The target is the TRAP-T-associated universal stress protein TeaD from Chloroflexota.

Target sequence: MYRRILVTLDGSLLAEQVLPHVRAVLEGLKDVQVYLLSVAQVVDYAAASAMAYPMSMLPSRVVDEEAERRRIETDLRDYLRGIEHQLARESVTVSSEVRFGRPAEEIISFANDMKIELIAMSTHGRSGLARWAYGSVADRVLHAARCPVLLVRAK

Starting minibinder sequence: GLAPSEKSLKVVFATPNKDGNASRHELDLVYDEKTRSLKIDIKTTNKAGDVTFKVVFVDLGDDNQGFIIEVYVDGDDDDPDVILRIELVAFKN

Backbone model:
Amino acid sequence: MYRRILVTLDGSLLAEQVLPHVRAVLEGLKDVQVYLLSVAQVVDYAAASAMAYPMSMLPSRVVDEEAERRRIETDLRDYLRGIEHQLARESVTVSSEVRFGRPAEEIISFANDMKIELIAMSTHGRSGLARWAYGSVADRVLHAARCPVLLVRAK
Amino acid sequence: GLAPSEKSLKVVFATPNKDGNASRHELDLVYDEKTRSLKIDIKTTNKAGDVTFKVVFVDLGDDNQGFIIEVYVDGDDDDPDVILRIELVAFKN
């Protein structure tokens, strides 16, 4: 049975809809490691500004990308620690990580590196859409994952 | 025992119940490479309501073959409530 499970979260209520399903999966398992992963992006304001203006004319309120990244990472780590406490039990070890990058690529890389045996995530489901109308992240994870992927349609 | 051409995988997932709890589904999957057939045994606990399973073979290329298990709870929507994607490489002897 599963020994290493990856759960992806982004701090939204939509992504958290996966958690009741994960809790139910865990009730029948022992000696399981759960990894919580959030993948964040940081907007590159300097590059966007350079395309619109000469560097000497940039606004005096330049975004400090490193400070913004650190704030985002801190907020997400605190958030994930709360989820760790919700899931952890004697037979289930929970750890968390925050990464920066393209979500699907970081999820797949993490899953391969940590030899994940189940990826669990939520995606926005819409009535009347074609069967391939998953969110772009979920769709790419489904096509690239080398282990089972559990997708929960958020409602 | 498995036959020499058979590989197996045990998969667990959950679906929501109307009472806010979840049904837990244990699937014992046996894939026969010789006959290209899939056998599924399902054990469900905390079942509430009707649950329908639909299995679709997916072949996106020689190295990307597997199954999608679509799960519908109570059958009201055209879209599944849960999707489980399983690649053939996940099956074991």

All structures and effects on binding described here are computed predictions, not laboratory measurements.

## Mutant 1: Phe13Pro

The binder with Phe13Pro is a weaker predicted hit than the starting design. Phe13, in the binder's first strand, rests against target Leu150, whereas the mutant cannot be placed reliably. Proline removes both the aromatic ring and the backbone NH, so it probably costs hydrophobic contact and distorts the strand. The starting design remains the current lead.

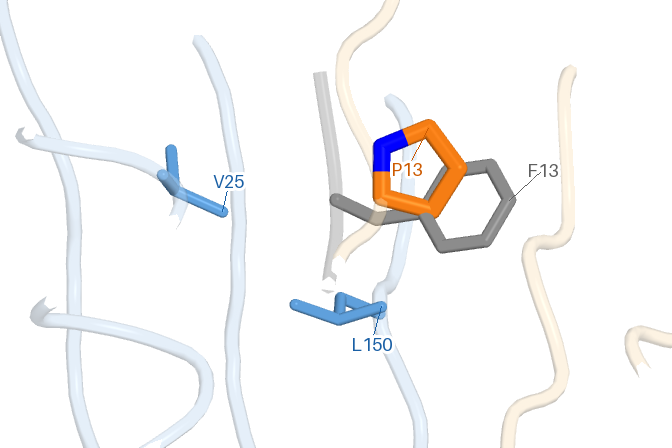
Phe13Pro near target Val25 and Leu150, with the old side chain gray, the new one orange and target residues blue. Here and below, any dashes link polar atoms that lie close in one sampled model; the text goes by what most predictions agree on, which may be fewer bonds.

## Mutant 2: Leu60Ala

The thing to know about Leu60Ala is that it greatly weakens the predicted interaction. Leu60, in binder strand 4, lies against target His143; with alanine, no dependable binding arrangement emerges. A methyl group is probably too short to reach the histidine ring. Leucine stays.

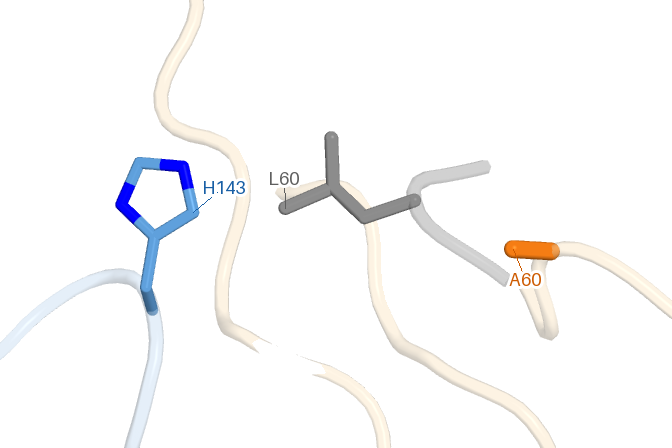
Leu60Ala, laid onto the earlier design's pose, beside target His143.

## Mutant 3: Arg85Asn

Carrying Arg85Asn, the modelled complex appears far more stable than with the current lead. Arg85, in binder strand 6, touches target Leu142 and pairs backbone to backbone with target Val149. Asparagine keeps both contacts and adds a hydrogen bond to the Leu142 backbone.

Elsewhere, binder Pro16 and Val82 gain contact with target Pro20 and Leu150, respectively. Binder Val12 leaves target Val25, and binder Arg24 loses its hydrogen bond to target Ala24. A shorter, uncharged side chain may let the paired strands settle together more easily. This mutant becomes the current lead.

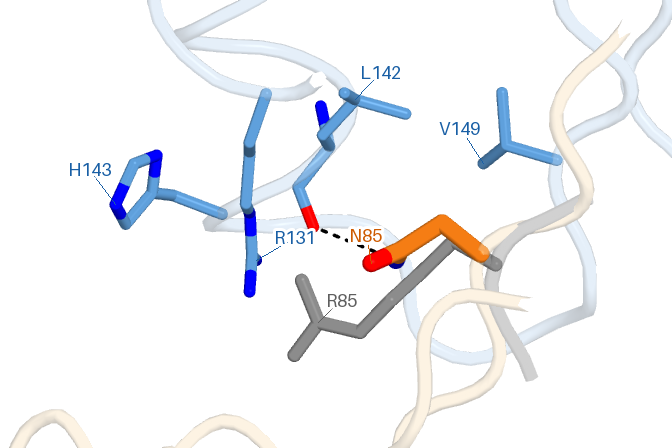
Arg85Asn with target Arg131, Leu142, His143 and Val149.

## Mutant 4: Pro16Leu

Pro16Leu, applied to the current lead, yields a tighter predicted binder. Both residues meet target Pro20 and His21 from strand 1, and in the mutant binder Asn64 regains a hydrogen bond to the backbone of target His143. Leucine may cover this helical patch better, or relieve proline's constraint on the backbone. The edit is carried forward.

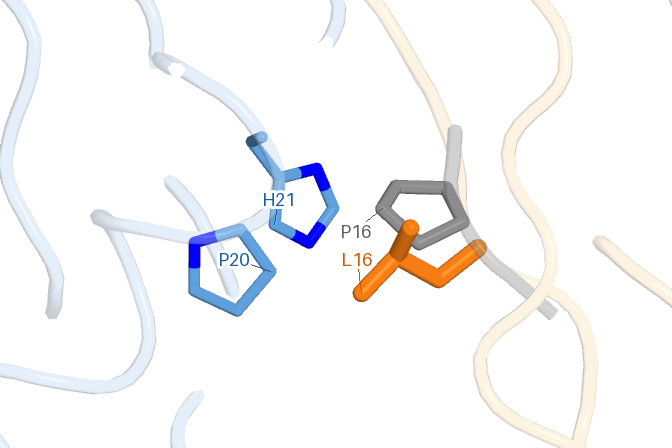
Pro16Leu beside target Pro20 and His21.

## Mutant 5: Lys10Glu

Lys10Glu is worth a look, because it severely impairs predicted binding. Lys10, in binder strand 1, only grazes target Tyr2, and the mutant has no trustworthy position on the target. Charge reversal may be responsible, but so faint a contact does not explain so large a loss. Lysine stays.

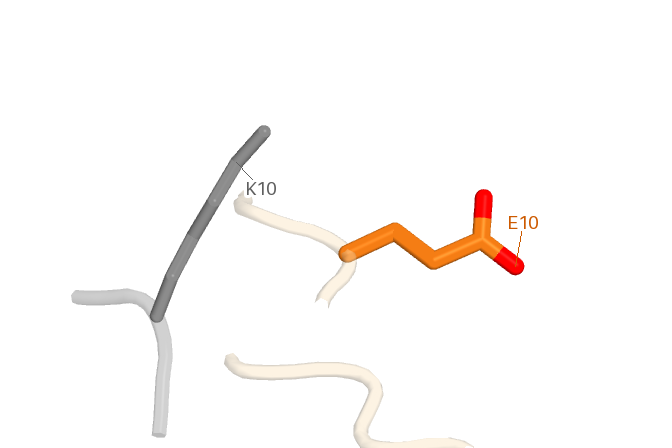
Lys10Glu, laid onto the earlier design's pose, with no target residue close enough to draw.

## Mutant 6: Asp79Glu

The binder with Asp79Glu is predicted to be a hit comparable to the current lead. Asp79, in a binder loop, leans on target Arg153. The longer glutamate adds a salt bridge to it and reaches target Arg126, while binder Ile83 loses packing against target Leu151. These changes may offset one another, and the edit is not kept.

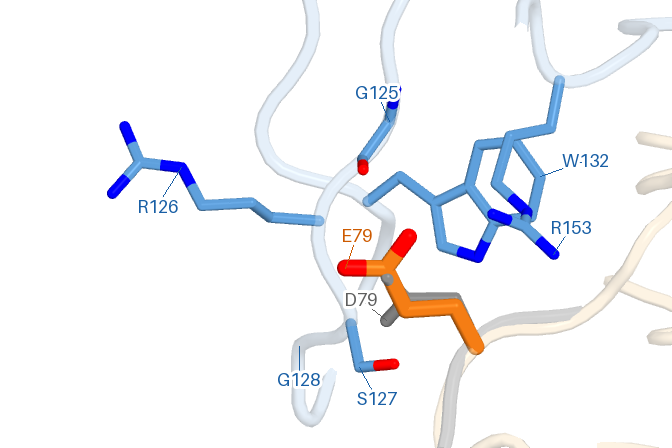
Asp79Glu with nearby target residues, including Arg126, Ser127 and Arg153.

## Mutant 7: Glu87Pro

The thing to know about Glu87Pro is that it strengthens the modelled interaction. Glu87, in binder strand 6, merely skims target residues Leu142 to Ala145, whereas proline sits against Arg146 and Cys147 in a target loop. Binder Arg24 recovers its hydrogen bond to target Ala24, and binder Ile86 loses contact with target Pro148.

The compact ring plausibly fits this loop better than a flexible, charged side chain. Compare Phe13Pro: the effect of proline depends on where it sits. This mutant becomes the current lead.

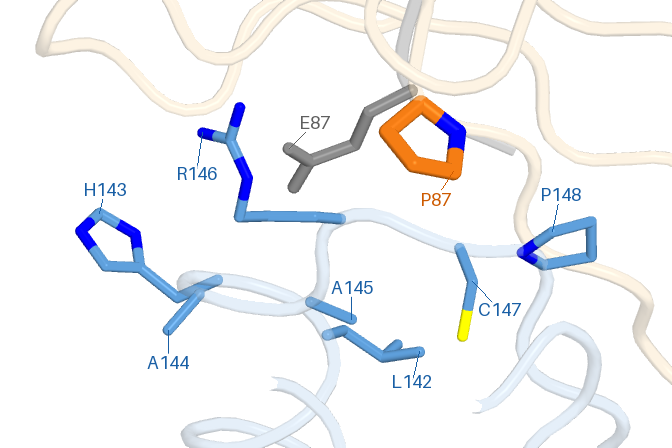
Glu87Pro along the target segment from Leu142 to Pro148.

## Mutant 8: Asp81Ser

Carrying Asp81Ser, the computed complex appears about as stable as with the current lead. Asp81, in binder strand 6, forms salt bridges with target Arg153 and Lys155 and a backbone hydrogen bond with Arg153. Serine keeps only the backbone bond.

Binder Asp79 replaces binder Asp77 as a salt-bridge partner of Arg153, so the neighbouring acids may be partly redundant. Binder Val82 also gains target Val152, while binder Ala14 loses target His21. Aspartate stays.

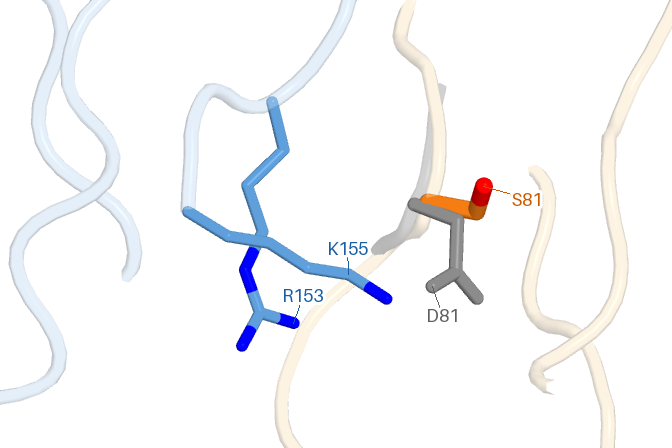
Asp81Ser with target Arg153 and Lys155.

## Mutant 9: Asp81Asn

Asp81Asn yields a binder predicted to be roughly equivalent to the current lead. Asparagine gives up aspartate's salt bridges and backbone bond, only brushing target His21, Val152 and Arg153. Binder Pro80 also loses its hydrogen bond to Arg153. Binder Asp79 again takes over from Asp77, but the contacts do not fully explain why these losses cost so little. The edit is set aside.

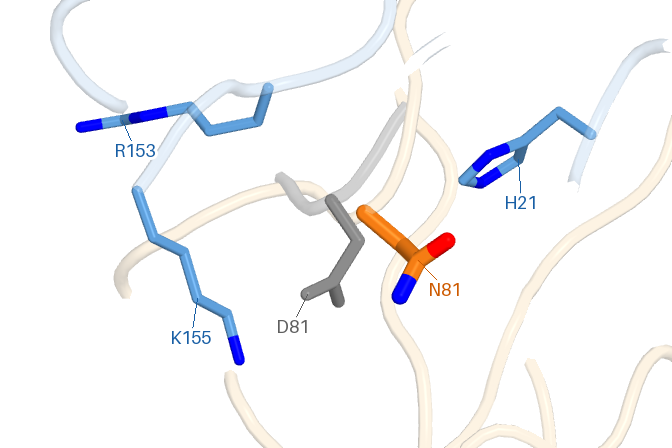
Asp81Asn with target His21, Arg153 and Lys155.

## Mutant 10: Val56Phe

Val56Phe is worth a look, because it hardly moves predicted binding. Val56, in binder strand 4, has no consistent partner on the target, whereas phenylalanine reaches target Leu129. Meanwhile binder Val82 loses target Leu150, so one hydrophobic contact may simply be traded for another. Valine stays.

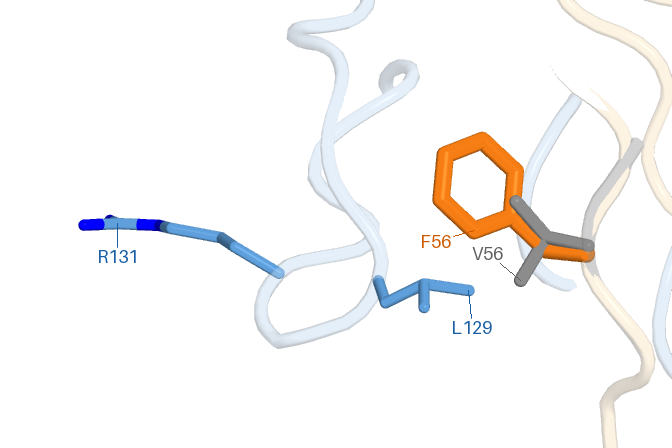
Val56Phe near target Leu129 and Arg131.

## Mutant 11: Thr15Ile

The binder with Thr15Ile is a predicted hit on a par with the current lead. Either residue in this strand 1 position makes only glancing contact with target His21, so the added hydrophobicity probably has little to act on. Binder Ala14 gains contact with target Ala24, without evident benefit. Threonine stays.

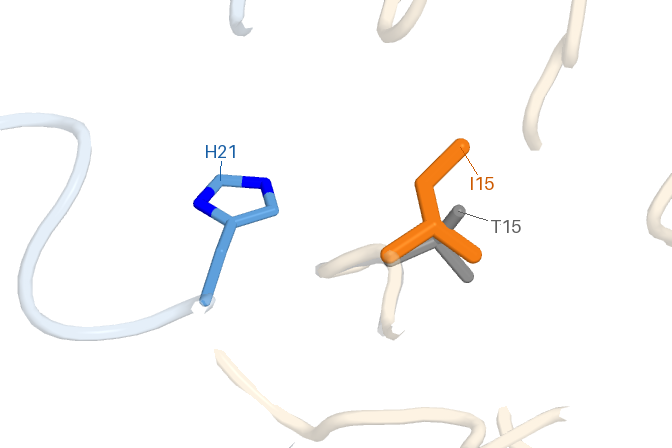
Thr15Ile beside target His21.

## Mutant 12: Val82Ile

The thing to know about Val82Ile is that it leaves the predicted interaction essentially alone. In binder strand 6, valine contacts target Leu150, while the larger isoleucine meets target His21 instead. Binder Arg24 loses its hydrogen bond to target Ala24. This looks like an exchange of partners with no net gain, and the edit is not kept.

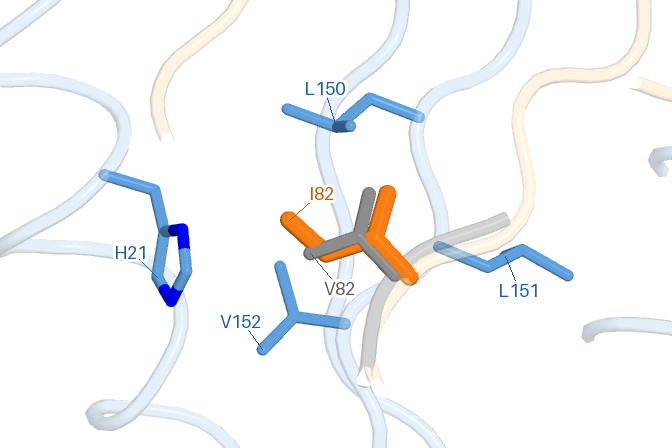
Val82Ile with target His21, Leu150, Leu151 and Val152.

## Mutant 13: Ala90Leu

Carrying Ala90Leu, the modelled complex appears about as stable as with the current lead. From a binder loop, Ala90 scarcely reaches target Arg146, Cys147 and Pro148. Leucine settles against the latter two, but binder Ala14 loses its backbone hydrogen bond to target His21, possibly cancelling the benefit. Alanine stays.

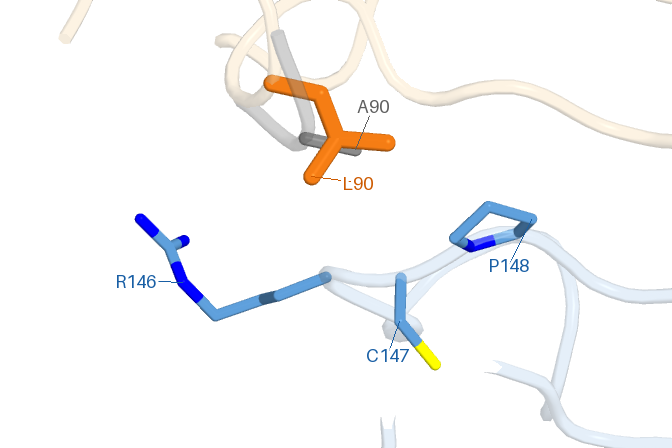
Ala90Leu with target Arg146, Cys147 and Pro148.

## Mutant 14: Asn85Thr

Asn85Thr, applied to the current lead, yields a binder of similar expected affinity. Both residues touch target Leu142 and keep strand 6 paired with target Val149. The extra hydrogen bond first seen with binder Asn85 is already absent from the current lead, suggesting that modest size or neutrality matters more than that bond. Asparagine stays.

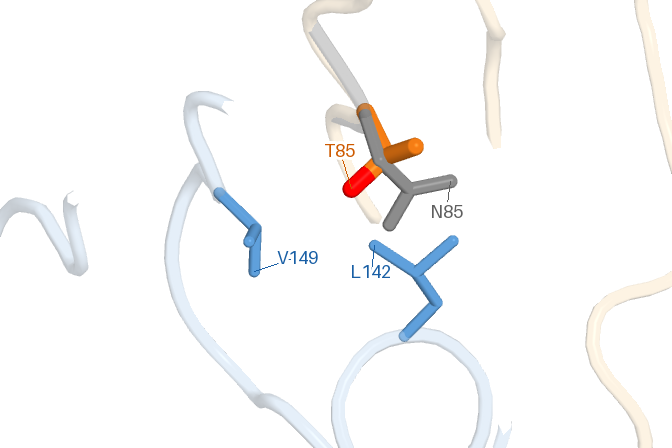
Asn85Thr beside target Leu142 and Val149.

## Mutant 15: Lys10Thr

Lys10Thr is worth a look, because it leaves computed binding about where it is. Lysine and threonine alike lie at the fringe of target Met1 and Tyr2. The positive charge therefore seems dispensable, and the loss with Lys10Glu more likely comes from introducing an acid. The current lead is unchanged.

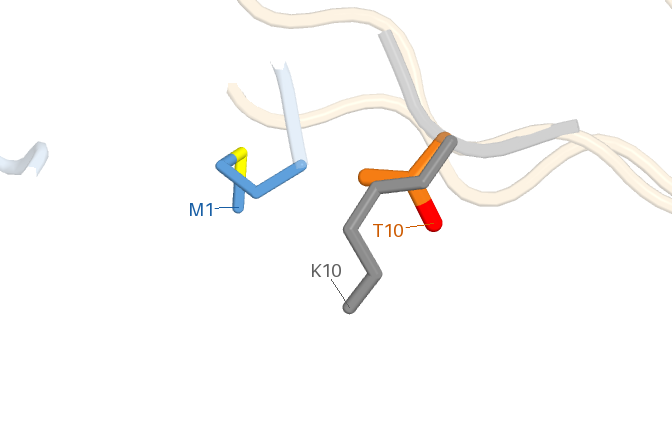
Lys10Thr near target Met1.

## What the predictions favor

The best design overall carries Arg85Asn, Pro16Leu and Glu87Pro, and is predicted to bind far better than the starting design, with a confidently modelled interface.

Final sequence: GLAPSEKSLKVVFATLNKDGNASRHELDLVYDEKTRSLKIDIKTTNKAGDVTFKVVFVDLGDDNQGFIIEVYVDGDDDDPDVILNIPLVAFKN

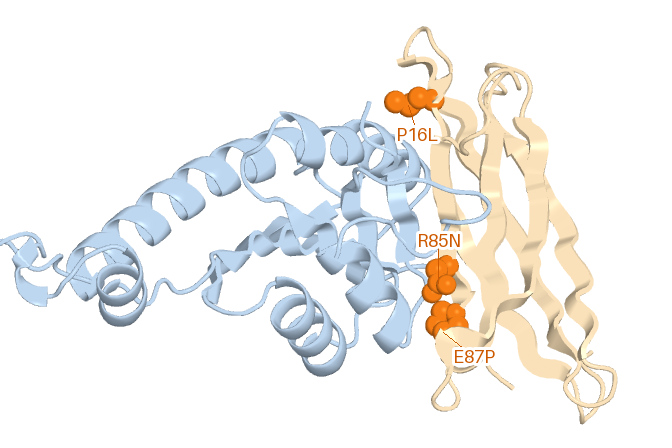
The final complex, with the target pale blue, the binder pale orange and the side chains changed from the start as orange spheres.

The predictions favor a binder that pairs a strand with the target's own: binder positions 81, 83 and 85 make backbone hydrogen bonds with target Arg153, Leu151 and Val149. Hydrophobic side chains surround this pairing, with binder Phe13, Val82 and Leu84 on target Leu150, and binder Leu60 on target His143. Binder strand 1 also engages the target helix, where leucine is preferred to proline at binder position 16. Position 85 favors a small, neutral polar residue, asparagine or threonine, and position 87 favors proline over glutamate.

The binder's acids at 77, 79 and 81 face target Arg153, although the charge at 81 appears dispensable. Extra bulk at binder positions 15, 56, 79, 82 or 90 brings no clear predicted gain. The predictions argue against proline at 13, alanine at 60, glutamate at 10 and arginine at 85.